Interviewer: The target is the RNA-binding S4 domain-containing protein from Candidatus Woesearchaeota.

Target sequence: MCRMHIELNVFLKIMNLANSGGEAKQLIKSGSIKVNAEIETRNKKKLVAGDVVEFEGTNFIVKEEHCQQS

Starting minibinder: QPEQQEIIIIIIFLQNLINIINRIIIRLTRRQRRRRRRRRRREETTTRINRIIIILKRIKIALIKIIARLEEQLERLA

Here is the predicted structure of the unmutated complex.
């Protein structure tokens, strides 16, 4: 149920961290992405505002403007 | 506050650079696809274009990381 969310693979694309769905999936499945300090390997993990995505030592905070209603 | 405004200006500048890089990547990706369709003897040029795309993607990631750190700094000043 849902409040506004964004899937992890889509978040990586809109943040320009991945240039395609395939690149996003590869980053996620390889264990290169942490969500809230834990490695996340689910490509379509639902993120909400306030979640923290970490890539290569840099934190990217999910904001309400990134999210869409499902 | 002048310090906050300077940080915001830098963020906007970096975002514009990222937009330019994105347009270049799109143009080169289209060029790479056309060269692959045509002839094998253009394989060396296709590889070179692919290397340029990879480098541009790494530069873009570095700029995105800088923006993220500047946004953290901006929040501390707020």
């Amino acid at each position: 149920m849902c409040r506004m969310h964004i899937e992890l693979n889509v978040f990586l694309k809109i943040m320009n961290l991945a240039n395609s769905g395939g690149e996003a999936k590869q980053l996620i499945k390889s264990g290169s992405i942490k969500v809230n300090a834990e490695i996340e390997t689910r490509n379509k993990k639902k993120l909400v505002a306030g979640d923290v995505v970490e890539f290569e030592g840099t934190n990217f905070i999910v904001k309400e403007e990134h999210c869409q209603q499902s | 506050q002048p310090e906050q405004q300077e940080i915001i200006i830098i963020i906007i500048f970096l975002q514009n650079l990222i937009n330019i890089i994105n347009r270049i990547i799109i143009r080169l990706t289209r060029r790479q696809r056309r060269r692959r369709r045509r002839r094998r003897r253009r394989e060396e040029t296709t590889t070179r274009i692919n290397r340029i795309i990879i480098i541009l993607k790494r530069i873009k990631i570095a700029l995105i990381k800088i923006i993220a750190r500047l946004e953290e700094q901006l929040e501390r000043l707020a």

Designer: The structures are computed, so every effect on binding is a prediction rather than a measurement.

Interviewer: What does the binder edit Lys65Arg/Glu71Asp do to affinity for the target?

Designer: It sharply reduces predicted affinity. On the binder's second helix, Lys65 forms a salt bridge with target Glu56 and rests against target Thr58, while Glu71 just grazes target Lys63. The variant cannot be placed reliably, so its contacts are unknown. Both edits preserve charge, suggesting that length or shape matters, though neither can be blamed alone. The starting design remains the template, the best design so far.

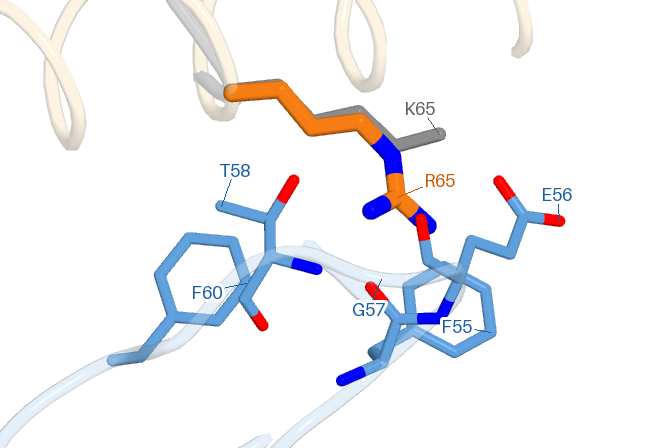
Lys65Arg is overlaid on the template's pose near target Glu56 and Thr58, with the old side chain gray, the new one orange and target residues blue. Each close-up shows one of several predicted models, with close polar atoms joined by dashes; some don't hold up in repeat predictions, and the text doesn't count them.

Interviewer: Lys57Val/Lys60Glu would impair recognition of the target. True?

Designer: True, predicted recognition is severely impaired. Both lysines are on the binder's second helix. Lys57 pairs with target Glu23 and lies against target Asn19, while Lys60 leans on target Asn16 and hydrogen-bonds to that same Asn19. Valine cannot form a salt bridge, and glutamate reverses the charge and removes a hydrogen-bond donor. Either could explain why no dependable binding arrangement emerges.

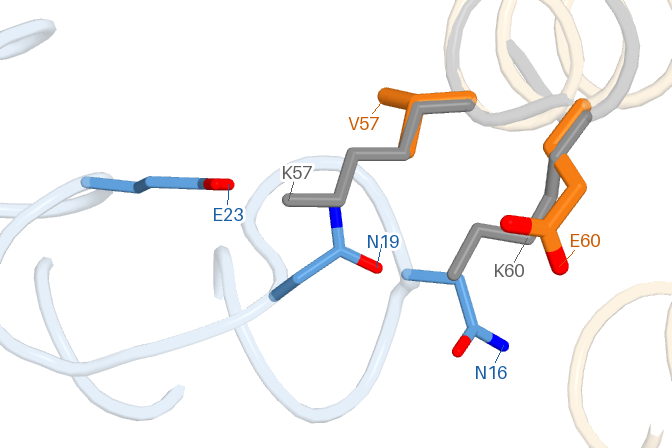
Lys57Val/Lys60Glu is overlaid on the template's pose beside target Asn16, Asn19 and Glu23.

Interviewer: Would you expect Lys65Ala to help this binder engage the target?

Designer: No, it should hinder engagement badly. Alanine has neither the charge to pair with target Glu56 nor lysine's reach toward target Thr58, and the binder's placement becomes uncertain. This round isolates binder Lys65, so it is good evidence that this side chain supports the interface.

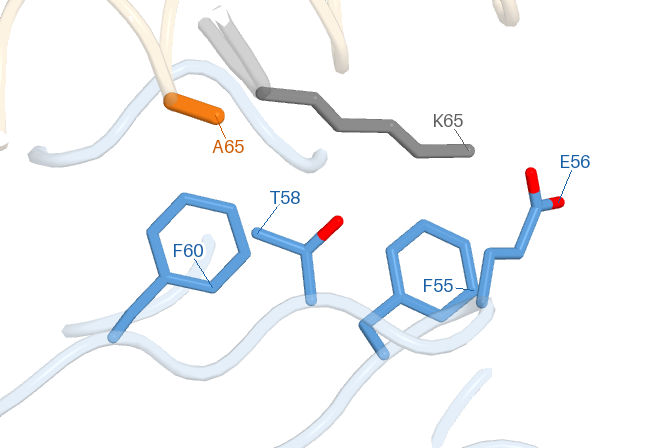
Lys65Ala is shown with target Phe55, Glu56, Thr58 and Phe60.

Interviewer: Briefly: Ile18Tyr and binding?

Designer: It greatly impairs modelled binding. Ile18, on the binder's first helix, only brushes target Asn16, yet with tyrosine there is no convincing complex. The large aromatic ring may be hard to accommodate, but such a light contact explains little.

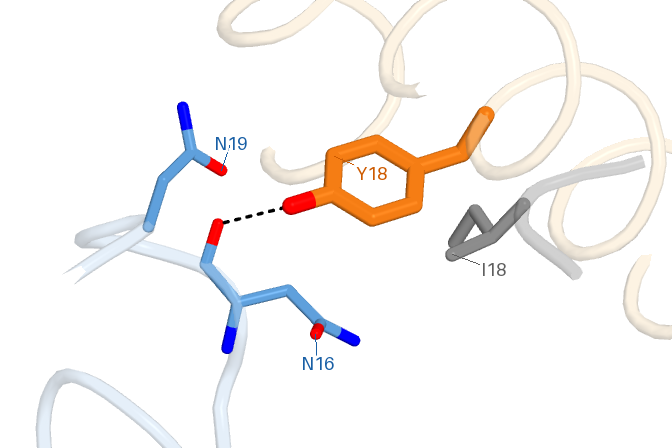
Ile18Tyr is shown near target Asn16 and Asn19.

Interviewer: And what does Ile18Leu do to affinity?

Designer: It reduces predicted affinity steeply too. The faint contact with target Asn16 again gives way to an uncertain placement. Leucine is the same size as isoleucine, so bulk cannot explain both results. Leucine and tyrosine both lack isoleucine's branch next to the backbone, and that shape may matter here.

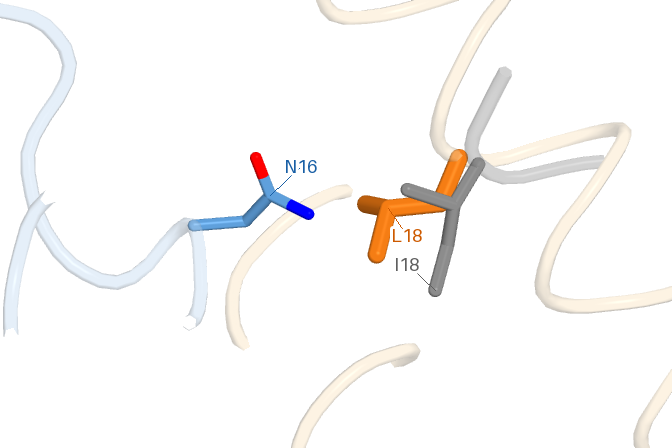
Ile18Leu is shown beside target Asn16.

Interviewer: Ile64Met would impair recognition of the target. True?

Designer: Not true; recognition is predicted to improve greatly. On the binder's second helix, Ile64 sits against target Asn16, Leu17 and Phe60. Methionine keeps the Asn16 contact and trades the others for target Met15. Farther along, binder Glu71 gains a salt bridge with target Lys63. The longer, flexible side chain may let the helix settle more comfortably. This variant becomes the template.

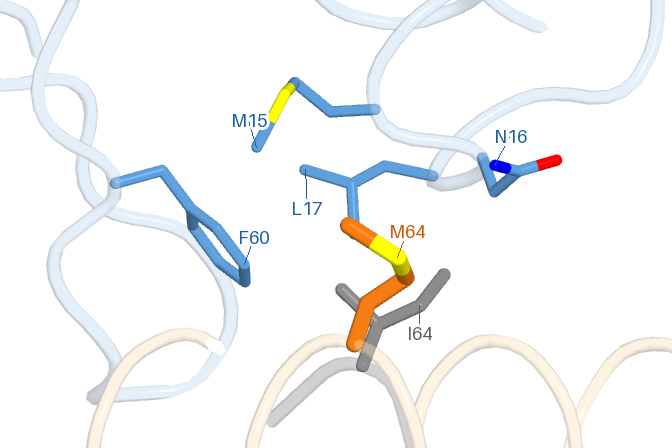
Ile64Met is shown among target Met15, Asn16, Leu17 and Phe60.

Interviewer: Would you expect Gln1Ser/Gln15Met to help the binder engage?

Designer: Yes, it should help. Position 1 is in the loop that begins the binder, and position 15 is on its first helix. Neither holds a lasting contact with the target before or after, so the contacts don't explain the gain, and neither edit can take the credit alone. Both join Met64 in the template.

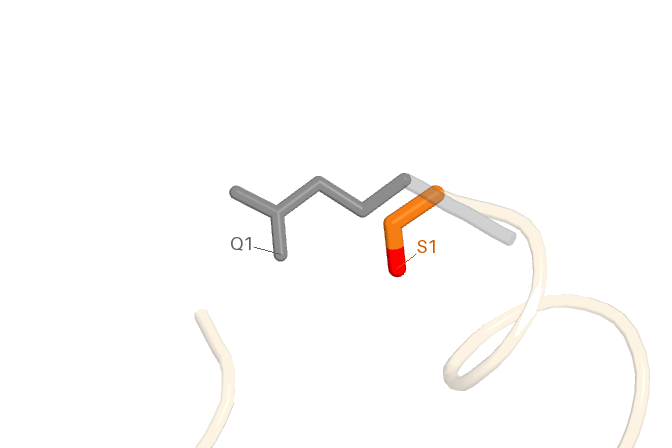
Gln1Ser is shown with no target residue close enough to draw.

Interviewer: Briefly: Lys60Thr/Lys65Tyr and binding?

Designer: It strongly impairs predicted binding, and the binder sits differently. Thr60 loses the lysine's contacts with target Asn16 and Asn19 and finds no stable replacement. Tyr65 leaves target Glu56 and Thr58 to lie against target Glu7 and Val10, hydrogen-bonding to the backbone of that Glu7. These new contacts apparently cannot make up for the lost ones, so the template keeps both lysines.

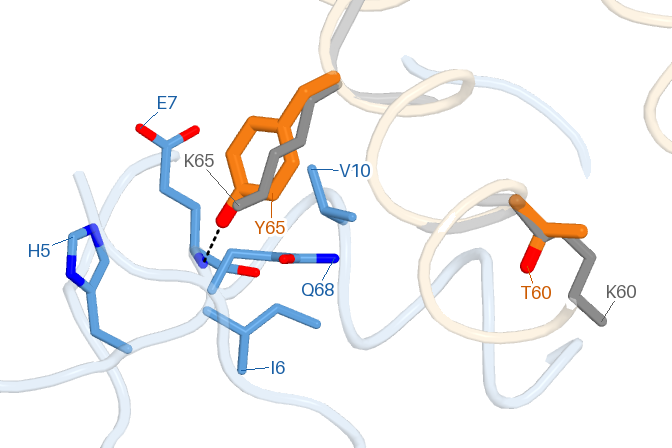
Lys60Thr/Lys65Tyr is shown with the template overlaid on the variant's pose, near target His5, Ile6, Glu7 and Val10.

Interviewer: What does Ile20Arg/Lys57Tyr do to affinity?

Designer: It reduces computed affinity drastically, leaving no trustworthy placement. Tyrosine removes the charge that binder Lys57 offers target Glu23. Ile20, on the binder's first helix, has no persistent target contact, though a charge there could disturb the binder's own packing. The effects cannot be separated.

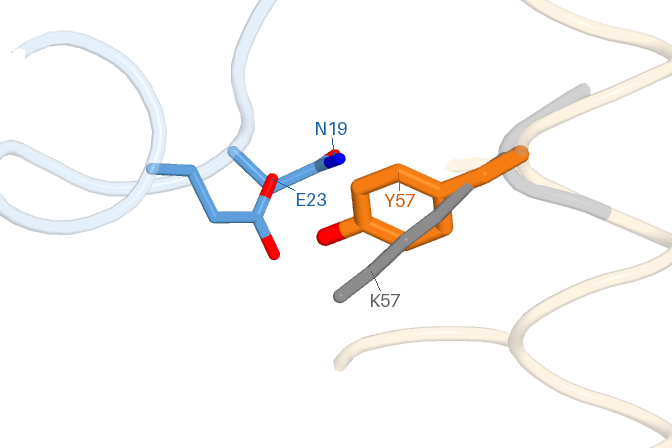
Lys57Tyr is overlaid on the template's pose beside target Asn19 and Glu23.

Interviewer: Lys57Pro/Met64Ile would impair recognition. True?

Designer: True, modelled recognition is much poorer, with no clear way for the binder to sit. Proline gives up the salt bridge to target Glu23 and tends to distort helices, because its backbone nitrogen cannot donate a hydrogen bond. Met64Ile also undoes the favorable edit that brought contact with target Met15, so both plausibly contribute.

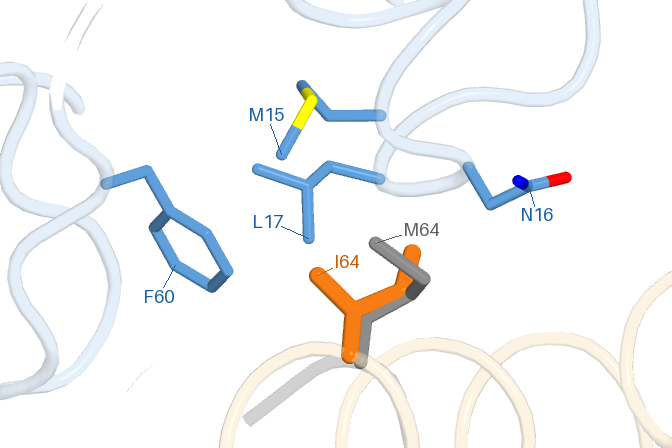
Met64Ile is overlaid on the template's pose among target Met15, Asn16, Leu17 and Phe60.

Interviewer: Would you expect Lys65Gln/Glu71Asp to help engagement?

Designer: No, it should hinder it severely. In the template, binder Lys65 pairs with target Glu56, and binder Glu71 with target Lys63. Glutamine is uncharged, and aspartate may be too short to reach its partner. Both salt bridges could suffer, although the variant's position is too uncertain to tell.

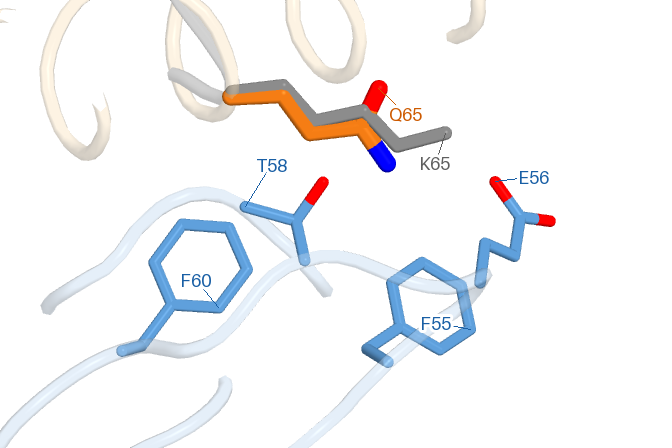
Lys65Gln is overlaid on the template's pose near target Phe55, Glu56, Thr58 and Phe60.

Interviewer: Briefly: Lys57Arg/Arg69Ile and binding?

Designer: It heavily impairs expected binding, and no reliable complex results. Arg69, on the template's second helix, hydrogen-bonds to target Thr58, which isoleucine's side chain cannot do. Arginine at binder position 57 keeps the charge, but its broader tip may fit less well by target Asn19 and Glu23. This round doesn't show whether that swap alone would be tolerated.

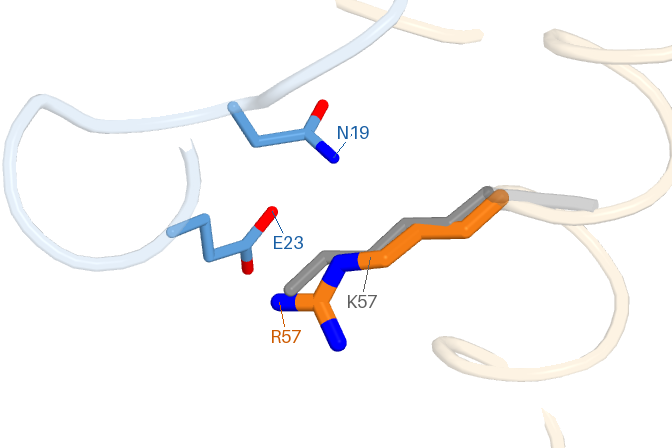
Lys57Arg is overlaid on the template's pose beside target Asn19 and Glu23.

Interviewer: What does Ala68Met do to affinity?

Designer: It reduces predicted affinity by a wide margin. Ala68, on the binder's second helix, nestles against target Phe60, whereas the methionine variant has no well-defined placement. The likely reason is space: alanine lets the helix approach the ring closely, and a longer side chain could hold the surfaces apart.

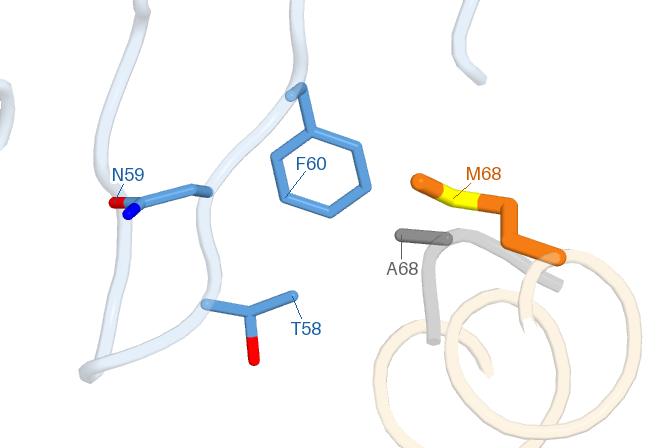
Ala68Met is shown with target Thr58, Asn59 and Phe60.

Interviewer: Arg58Phe/Lys60Arg would impair recognition. True?

Designer: True, predicted recognition falls steeply, and where the binder sits becomes unclear. Arg58, on the binder's second helix, forms a salt bridge with target Glu56 that phenylalanine cannot replace. Arginine at binder position 60 can still donate hydrogen bonds, but may not match lysine's fit against target Asn16 and Asn19. Either edit could be responsible.

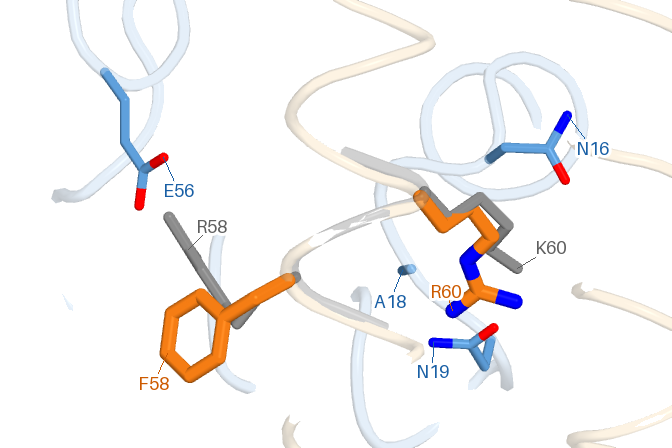
Arg58Phe/Lys60Arg is overlaid on the template's pose near target Asn16, Asn19 and Glu56.

Interviewer: Would you expect Lys60Met/Lys65Met to help the binder engage?

Designer: No, it should hinder engagement greatly. Methionine roughly mimics lysine's long stem but lacks the charged tip, so it can supply neither the hydrogen bond to target Asn19 nor the salt bridge to target Glu56. No credible arrangement emerges, suggesting that the tip matters at one or both positions.

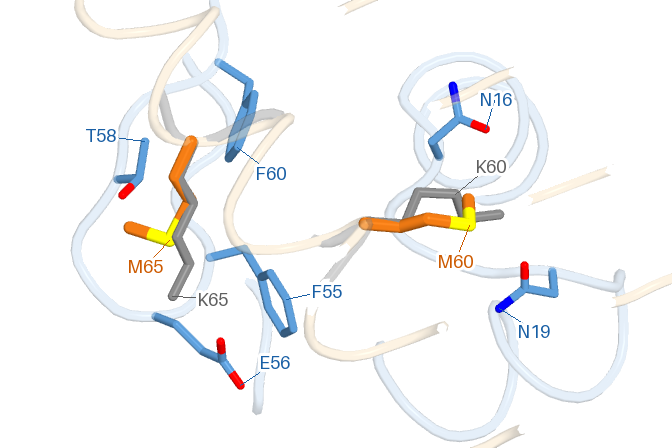
Lys60Met/Lys65Met is overlaid on the template's pose near target Asn16, Asn19, Glu56 and Thr58.

Interviewer: Briefly: Ile18Val/Ile67Val and binding?

Designer: It improves predicted binding. In the template, Ile18 now rests against target Asn16, and valine preserves that contact. Valine also keeps the branch next to the backbone, which fits the idea that shape matters there. Position 67, on the binder's second helix, makes no sustained target contact with either side chain. The contacts don't explain the gain or say which edit provides it. Both enter the template.

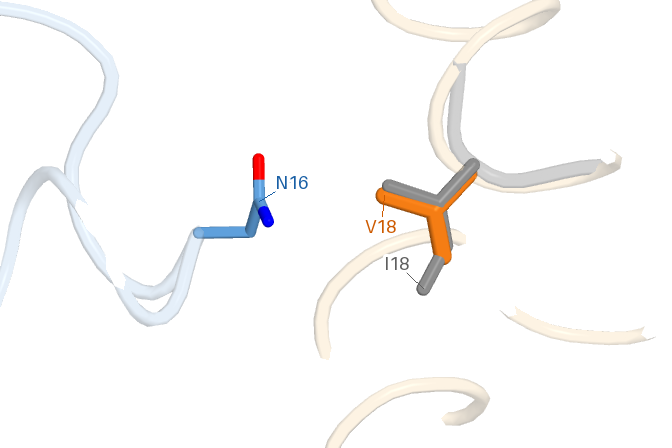
Ile18Val is shown beside target Asn16.

Interviewer: Which design is best overall?

Designer: The one carrying Gln1Ser/Gln15Met/Ile18Val/Ile64Met/Ile67Val. It is predicted to bind far better than the starting design, and its interface is modelled with confidence.

Its sequence is: SPEQQEIIIIIIFLMNLVNIINRIIIRLTRRQRRRRRRRRRREETTTRINRIIIILKRIKIALMKIVARLEEQLERLA

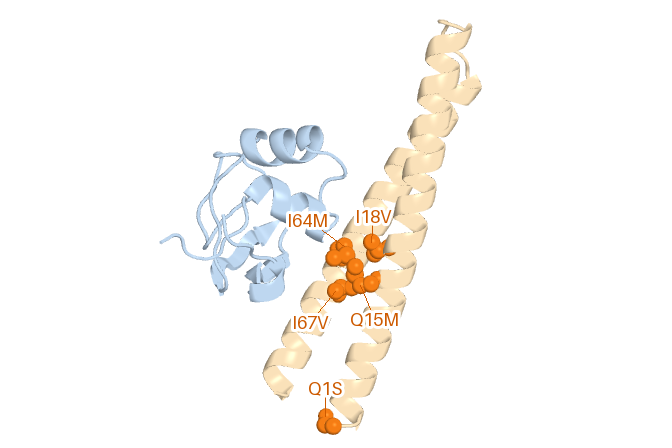
The whole final complex is shown with the target pale blue, the binder pale orange and side chains that differ from the start as orange spheres.

Interviewer: So what does this target want from a binder?

Designer: The predictions favor a helix that combines close hydrophobic packing with matched charges. For packing, they favor binder Ile61 against target Leu17 and Phe55, flexible Met64 against target Met15 and Asn16, and small Ala68 against target Phe60. For charge, they favor binder Lys57 facing target Glu23, binder Arg58 and Lys65 facing target Glu56, and binder Glu71 facing target Lys63.

Hydrogen bonds complete the modelled interface: binder Lys60 to target Asn19, binder Arg69 to target Thr58, and binder Asn22, on the first helix, to target Asn16. Nearby, binder position 18 appears to suit valine or isoleucine.

On the binder, the predictions argue most directly against alanine at 65, methionine at 68, and leucine or tyrosine at 18. They also discourage replacing the charged interface residues, even with others of the same charge, though that caution rests mostly on paired edits.